Edit notes: a minibinder for a bacterial methylated-DNA–cysteine S-methyltransferase DNA-binding domain protein

The target is a bacterial protein containing a methylated-DNA-[protein]-cysteine S-methyltransferase DNA-binding domain. The binder is a 64-residue minibinder.

Target sequence: MTTGDHSPFTAQVLAVLRSIPRGRVLSYGDVAALSGSPRAARQVVRILSTMSTRYNLPWHRVIGKDGAIRLPRGGGYEEQEAELRSEGVEVAEGKVDLVRFRADMEEVQIRSQGIQNR

Starting binder sequence: MDERALEIMEEIIEEYRRAGRDDAEEAVEEFRRRLRAMGVGDEEIRRLLIRLSHRFIRLFREDI

Folding the sequences together gives this model.
């Protein structure tokens, strides 16, 4: 599903993304950290920009470090808001309250390891 | 169309980077304008924007 020719980091990013539970979010930096490279948030953005459609990634569950939707208005912002709300995530003025809605990092890590070990 | 739309989006991103511009909403409107000029309908433009728009995040200079 997520494997093949990808680098270890990319493969882990894909596994982490698929492990974010419905109704929860992670920041780009959270995904990078869980994928073994905590400074690689921009590489997570690059993966989402090039692979989301092909791999049907849950791009809507990934947000900025302060809880802000980073997609531009008119260019995905409204859709991300709607998808998050359909999952029960509150979005106020383009921001998600990370205290309430951030995914459990340990749970995501464990799930992502199960995907990689298949 | 997806390949051509991607080329146009990358051109806009490059133009903005070279000019030191980082207004992602403006870049989205420029993308929309160029595709309309090619005869692409608004609904298809919307679908393309959703699919491709993470590329516009690259215009931001802040920590994400």
């Amino acid at each position: 599903m997520t494997t093949g020719d990808h680098s270890p980091f990319t493969a882990q990013v894909l596994a982490v993304l698929r492990s974010i539970p419905r109704g929860r979010v992670l920041s780009y930096g959270d995904v990078a950290a869980l994928s073994g490279s905590p400074r690689a948030a921009r590489q997570v953005v690059r993966i989402l920009s090039t692979m989301s459609t092909r791999y049907n990634l849950p791009w809507h569950r990934v947000i900025g470090k302060d809880g802000a939707i980073r997609l531009p208005r008119g260019g995905g912002y409204e859709e991300q808001e709607a998808e998050l709300r359909s999952e029960g995530v509150e979005v106020a003025e383009g921001k998600v309250d990370l205290v309430r809605f951030r995914a459990d990092m340990e749970e995501v890590q464990i799930r992502s390891q199960g995907i990689q070990n298949r | 169309m997806d390949e051509r739309a991607l080329e146009i989006m990358e051109e806009i991103i490059e133009e903005y980077r070279r000019a030191g511009r980082d207004d992602a909403e403006e870049a989205v409107e420029e993308f929309r304008r160029r595709l309309r000029a090619m005869g692409v309908g608004d609904e298809e433009i919307r679908r393309l924007l959703i699919r491709l728009s993470h590329r516009f995040i690259r215009l931001f200079r802040e920590d994400i």

Every structure and every effect on binding described here is computed by a structure prediction model; none has been measured in a laboratory.

The first candidate carries three edits to the starting design: Glu25Tyr and Val28Thr on the second helix, and Glu62Gln in the C-terminal tail. Glu25 packs on target Pro72 and Arg73 and its side chain hydrogen-bonds to the Arg73 backbone. Val28 packs on Pro72, Gly74 and Gly75, while Glu62 forms a salt bridge with target Arg70. Our model estimates that the three edits together greatly diminish binding, so the starting design remains the current lead. No reliable placement of the new side chains emerges. Losing two acidic residues that face target arginines may contribute, but the edits cannot be separated.

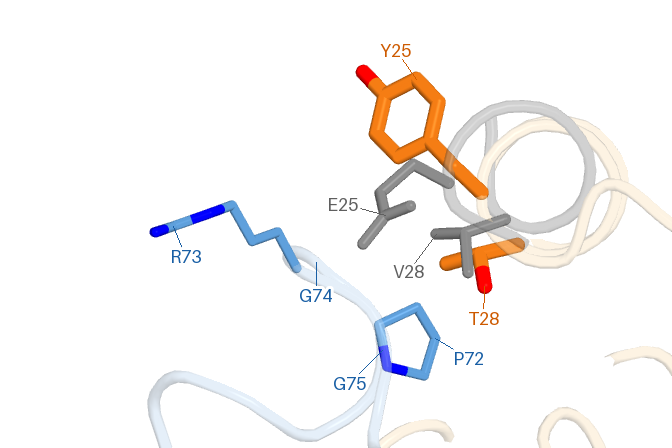
Close-up of Glu25Tyr and Val28Thr beside target Pro72, Arg73, Gly74 and Gly75, with the old side chains gray, the new ones orange and the target's residues blue. In every panel, a dashed line is a polar contact in that particular model; a bond that most other predictions lack is treated as absent in the text.

The next candidate has one edit, Ile50Phe, on the third helix, where Ile50 packs on target Trp59 and Glu79. Following Ile50Phe, the modelled binder–target complex shows impaired binding, and the current lead stays. Phe50 touches the same two residues, but binder Val28 loses Gly75 and Glu62 loses its salt bridge with Arg70. The larger ring may disturb the fit around it.

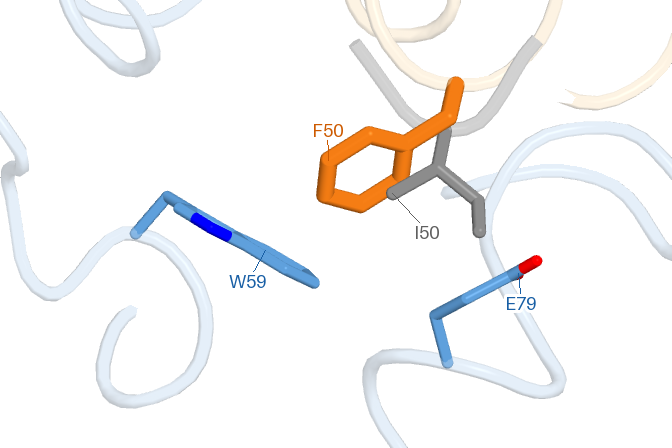
Close-up of Ile50Phe with target Trp59 and Glu79.

Another candidate combines Ala24Ile, Glu25Asn and Arg32Leu, all on the second helix. In the current lead, Ala24 packs on target Pro72, Glu25 engages Pro72 and Arg73, and the Arg32 side chain hydrogen-bonds to the Gly74 backbone. Note re Ala24Ile, Glu25Asn and Arg32Leu: together they are predicted to weaken affinity for the target severely. The lead is unchanged. The new side chains have no trustworthy predicted position. Leucine cannot replace arginine's hydrogen bond, which may be part of the loss, though no single edit can be blamed.

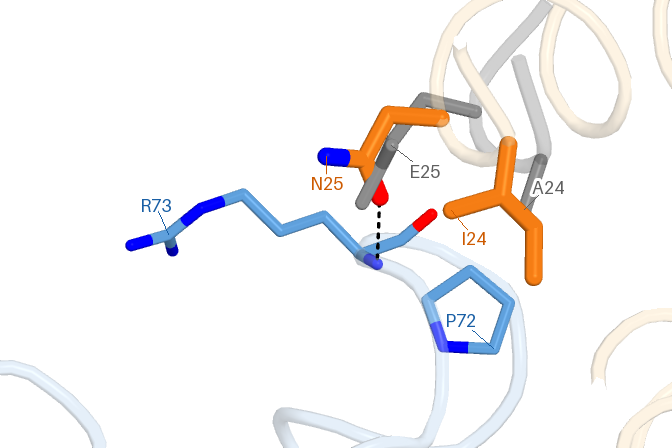
Close-up of Ala24Ile and Glu25Asn with target Pro72 and Arg73.

Val28Ser, His54Phe and Phe60Asp come next, again as a set. Val28 lies over target Pro72, Gly74 and Gly75; His54, on the third helix, packs on Leu48, Ser49, Trp59 and Leu71; Phe60 offers a backbone hydrogen bond to Arg42. Following these edits, the complex with the target is expected to be less stable, and the candidate is dropped. Ser28 keeps only Pro72. Phe54 keeps all four contacts and adds Tyr28, and Asp60 keeps the backbone bond and adds a salt bridge with Arg70. These gains do not explain the decline; lost packing by binder Ala24 on Pro72 and Ile64 on Ala41 may contribute.

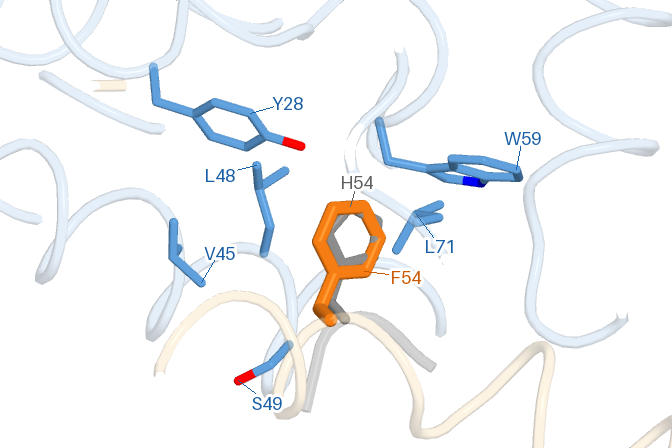
Close-up of His54Phe with target Tyr28, Val45, Leu48, Ser49, Trp59 and Leu71.

Two third-helix edits follow, Ser53Leu and Phe56Trp. Ser53 packs on target Gly75 and its side chain hydrogen-bonds to that residue's backbone; Phe56 packs on Pro72. Following Ser53Leu and Phe56Trp, the target is predicted to be bound far worse than by the current lead, which stays in place. Trp56 still rests on Pro72, but Leu53 turns to Trp59 and gives up Gly75. A plausible reason is that leucine has no polar group to replace serine's hydrogen bond, although the pair is not resolved.

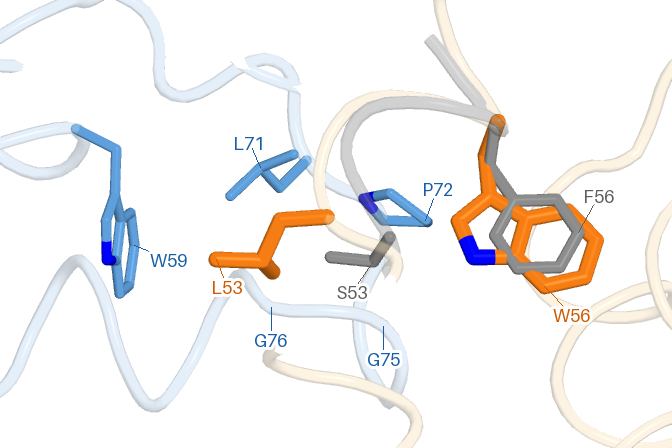
Close-up of Ser53Leu and Phe56Trp with target Trp59, Leu71, Pro72, Gly75 and Gly76.

The next set is Arg32His on the second helix with Asp63Tyr and Ile64Asp in the tail. Arg32 bonds to the Gly74 backbone, and Asp63 forms a salt bridge with target Lys65. Ile64 packs on Tyr28, Ala41, Arg42 and Val45 and pairs backbone to backbone with Lys65. Our model estimates that this set strongly diminishes binding, and it is not kept. His32 finds no lasting partner, Tyr63 packs on Tyr28 and Arg70, and Asp64 is left with a marginal contact to Arg42. Swapping a greasy residue for a charged one probably costs packing here, but all three edits may matter.

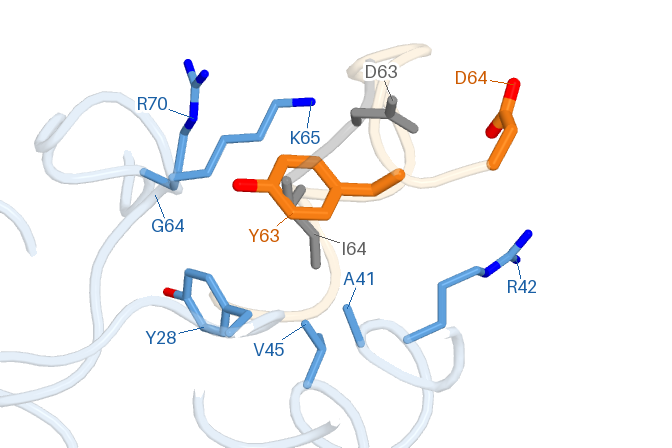
Close-up of Asp63Tyr and Ile64Asp with target Tyr28, Ala41, Arg42, Val45, Gly64, Lys65 and Arg70.

Ala24Phe, Val28Tyr and His54Asn are tried together. The first two replace side chains lying against the target's Pro72 to Gly75 loop, and the third replaces the histidine packed among Leu48, Ser49, Trp59 and Leu71. Following these edits, the modelled complex shows severely impaired binding, and the lead holds. The prediction does not settle on a binding arrangement for them. Two large aromatic rings may be too bulky where small side chains sat, but the asparagine is not cleared either.

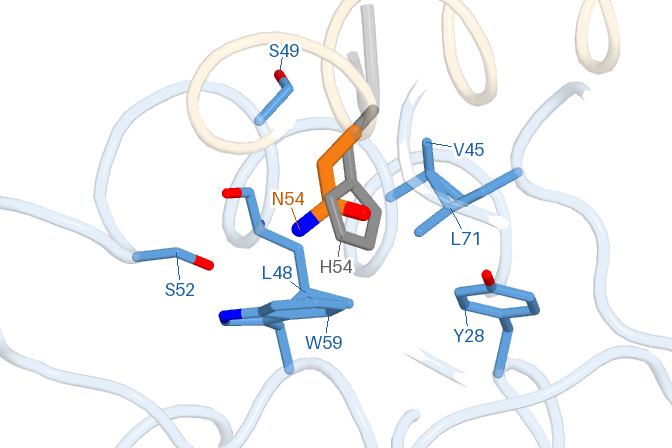
Close-up of His54Asn, with the variant laid onto the earlier design's pose, and target Tyr28, Val45, Leu48, Ser49, Ser52, Trp59 and Leu71.

A candidate with milder swaps carries Ile50Val and Ile64Met. Ile50 packs on target Trp59 and Glu79; Ile64 packs on Tyr28, Ala41, Arg42 and Val45. Note re Ile50Val and Ile64Met: the pair is predicted to weaken affinity for the target by a large margin, so neither is adopted. Val50 keeps Glu79 but loses Trp59, perhaps because it is shorter. Met64 loses Arg42 while keeping its other contacts. The small contact changes do not fully account for so large a drop.

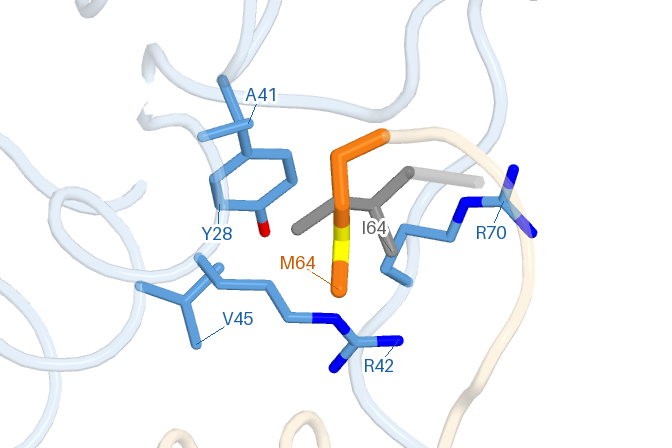
Close-up of Ile64Met with target Tyr28, Ala41, Arg42, Val45 and Arg70.

Leu49Asn is a single edit on the third helix, at a residue that only grazes target Gly74 and Gly75. Following Leu49Asn, the complex is predicted to be less stable, and the lead is retained. The Asn49 side chain does gain a hydrogen bond to the Gly74 backbone. Elsewhere, binder Glu62 loses its salt bridge with Arg70, which may offset that gain.

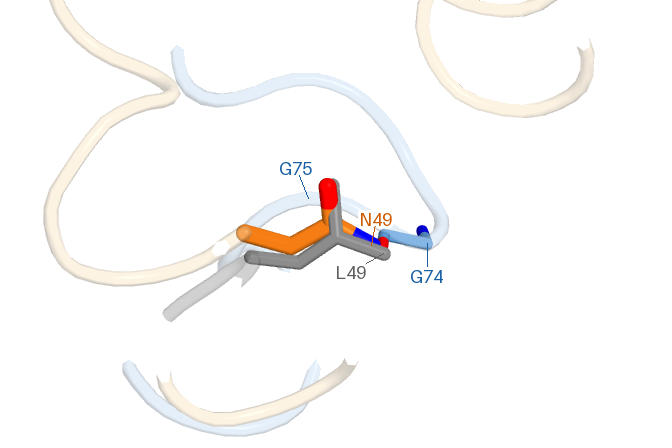
Close-up of Leu49Asn with target Gly74 and Gly75.

His54Met is tested alone, at the position packed on target Leu48, Ser49, Trp59 and Leu71. Following His54Met, the target is predicted to be bound better than by the current lead, and this candidate takes over. Met54 keeps all four contacts. Binder Ile50 gains Gly76 and Ser53 gains Pro72, while Glu25 loses its contacts with Arg73. A nonpolar, flexible side chain probably suits this largely greasy patch better than histidine.

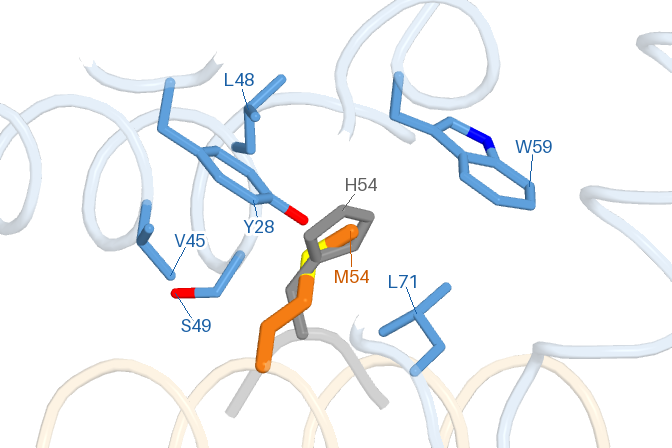
Close-up of His54Met with target Tyr28, Val45, Leu48, Ser49, Trp59 and Leu71.

On the new lead, Ala24Leu, Met54Leu and Arg58Ile are combined. Ala24 packs on target Pro72, and Met54 has the contacts just described. Arg58 sits against Arg42, Val45 and Arg46, with its positive charge close to that of Arg46, and its backbone bonds to Arg42. Our model estimates that the trio diminishes binding, so Met54 and the rest of the lead stay. Leu54 trades Trp59 for Val45, and Ile58 keeps the backbone bond. Elsewhere, binder Ser53 no longer packs on Gly75, nor Ile57 on Leu71; this looser packing may matter, but no one edit is isolated.

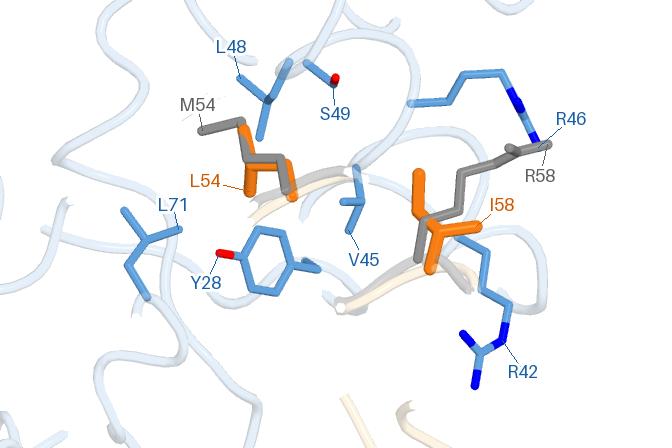
Close-up of Met54Leu and Arg58Ile with target Tyr28, Arg42, Val45, Arg46, Leu48, Ser49 and Leu71.

Ile57Trp changes a third-helix residue that packs on target Val45, Arg70 and Leu71 and bonds through its backbone to Arg42. Following Ile57Trp, the modelled complex shows badly impaired binding, and the edit is discarded. Trp57 touches only Arg70, and neighbouring Arg58 loses its backbone bond to Arg42 as well. Tryptophan is probably too large for this site.

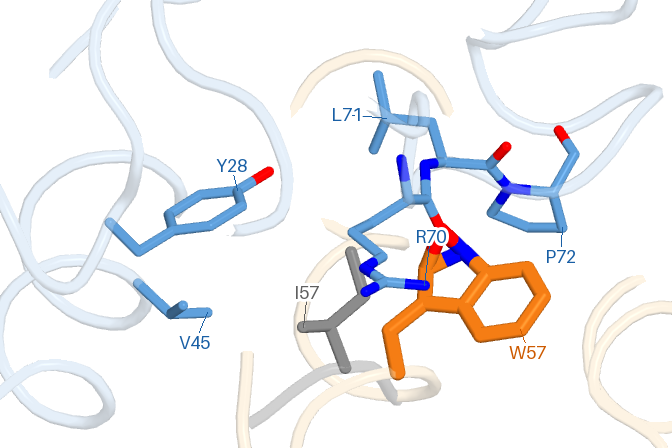
Close-up of Ile57Trp with target Tyr28, Val45, Arg70, Leu71 and Pro72.

Val28Ala, Met54Leu and Arg58Ala form the next set. Val28 packs on target Gly74 and Gly75, Met54 on its greasy patch, and Arg58 beside Arg46. Note re Val28Ala, Met54Leu and Arg58Ala: together they are predicted to improve affinity for the target, and all three enter the current lead. Ala28 makes only slight contact, Leu54 packs on Val45, Leu48, Ser49 and Leu71, and Ala58 keeps its backbone bond to Arg42. Removing a positive charge near Arg46 may help, yet Arg58Ile did the same within a weaker set, so that alone is not a sufficient explanation.

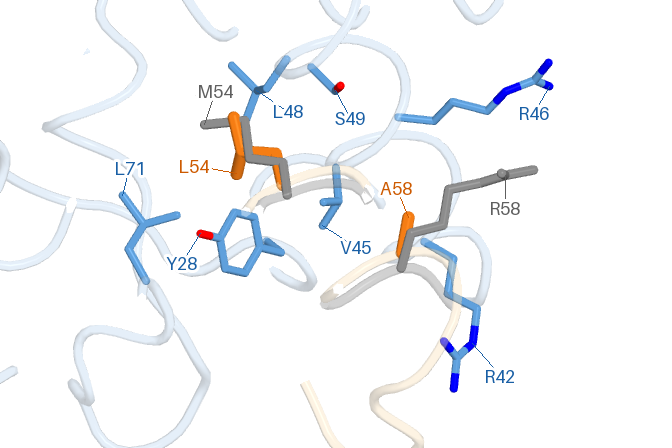
Close-up of Met54Leu and Arg58Ala with target Tyr28, Arg42, Val45, Arg46, Leu48, Ser49 and Leu71.

Leu54Asp then probes the same patch alone, replacing the leucine that packs on target Val45, Leu48, Ser49 and Leu71. Following Leu54Asp, the complex is predicted to be far less stable, and Leu54 stays. The model cannot place Asp54 with any certainty. A negative charge is likely a poor match for these mostly nonpolar neighbours.

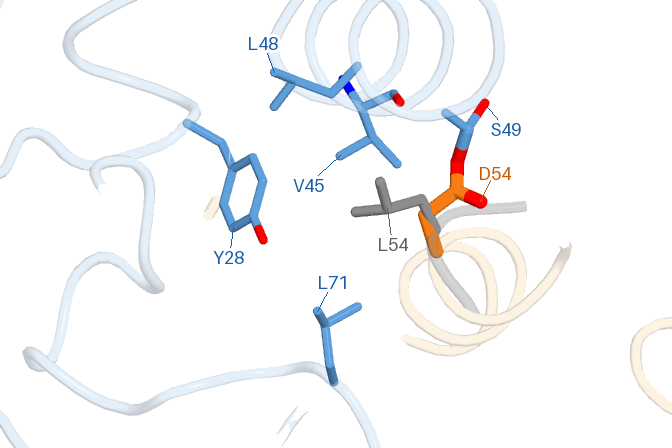
Close-up of Leu54Asp with target Tyr28, Val45, Leu48, Ser49 and Leu71.

Arg55Met, on the third helix, is paired with Arg61Ala in the tail. Arg55 packs on target Ser49; Arg61 bonds through its backbone to Arg42, with its charge near that of Arg70. Following Arg55Met and Arg61Ala, the target is predicted to be bound better than by the current lead, and both edits are carried forward. Met55 packs on Arg46 as well as Ser49, and Ala61 keeps the backbone bond. Less positive charge facing an arginine-rich surface may explain the gain, though the two contributions are not separated.

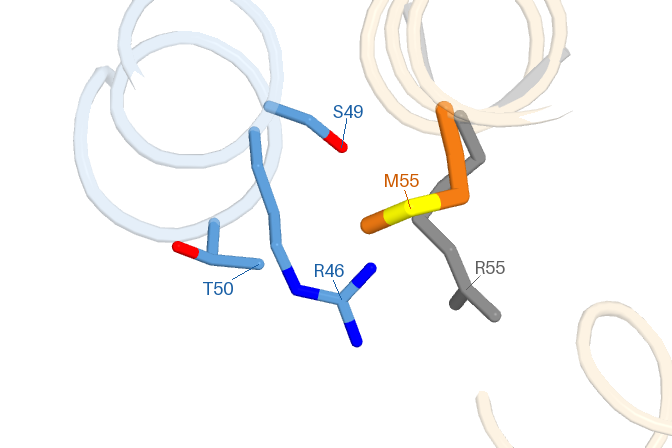
Close-up of Arg55Met with target Arg46, Ser49 and Thr50.

Leu59Val alters a third-helix residue that makes only glancing contact with target Arg46. Our model estimates that Leu59Val does not appreciably change binding, so the lead keeps Leu59. Val59 has the same faint contact, and binder Ile50 loses Gly76. A small change at the margin probably has little to disturb.

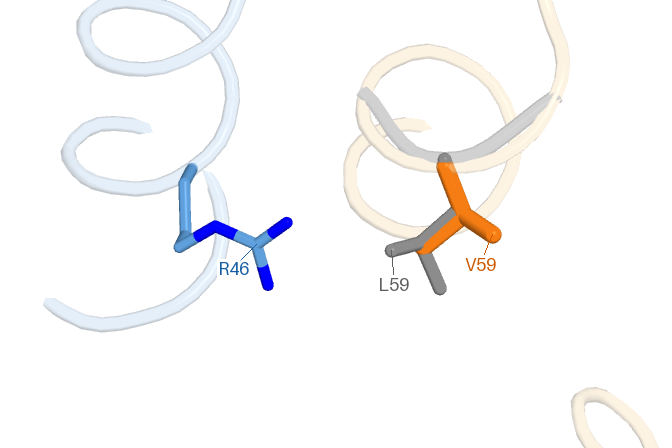
Close-up of Leu59Val with target Arg46.

Arg51Met changes another third-helix residue, one whose backbone hydrogen-bonds to target Ser49. Following Arg51Met, the modelled complex shows essentially unchanged binding, and Arg51 is retained. Met51 keeps the same bond, which likely explains the tolerance, since the backbone rather than the side chain makes it.

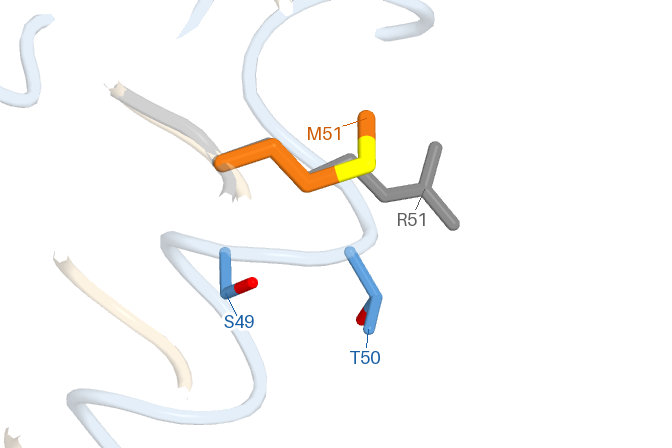
Close-up of Arg51Met with target Ser49 and Thr50.

The overall best is the candidate that introduced Arg55Met and Arg61Ala. It also carries Val28Ala, His54Leu (reached through methionine) and Arg58Ala, and is predicted to bind far better than the starting design.

Final binder sequence: MDERALEIMEEIIEEYRRAGRDDAEEAAEEFRRRLRAMGVGDEEIRRLLIRLSLMFIALFAEDI

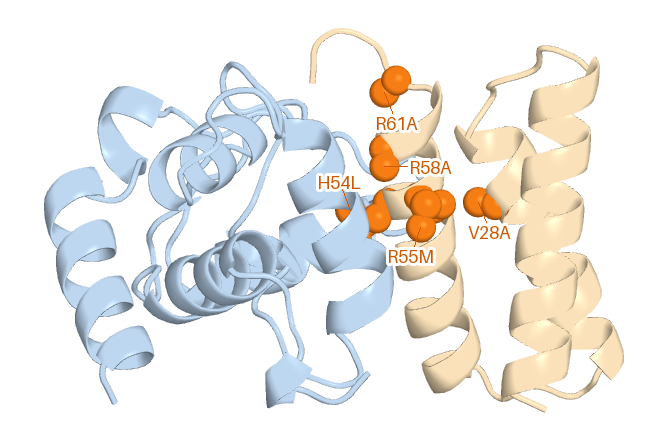
The whole final complex, with the target pale blue, the binder pale orange and the side chains that differ from the start as orange spheres.

What the predictions favor is a third helix with a nonpolar face. Position 54 wants a medium-sized greasy side chain, leucine or methionine, against target Leu48, Ser49 and Leu71; aspartate alone is very damaging. Isoleucine looks best at 57, where tryptophan fails, and at 50, where phenylalanine is worse and valine appears only in a losing pair. Ile64 in the tail also seems worth keeping, though its replacements were never tested alone.

Around the target's Pro72 to Gly76 loop, small side chains seem to suit positions 24 and 28: every larger residue tried at 24 falls in a losing set, and alanine at 28 belongs to a winning one. Polar groups that reach the loop, Arg32 to the Gly74 backbone and Ser53 to the Gly75 backbone, look worth preserving, as does Asp63 for its salt bridge with Lys65. The evidence for these comes from combined edits.

The target's Arg42, Arg46 and Arg70 argue against needless positive charge nearby. Trimming arginines at 55, 58 and 61 accompanies predicted gains, but Arg58Ile shows that the replacement and its companions matter too. Backbone hydrogen bonds from 57, 58 and 61 to Arg42 should be protected by keeping the helix end and tail in place. Positions 51 and 59 tolerate the conservative changes tried, so they offer freedom rather than obvious gains.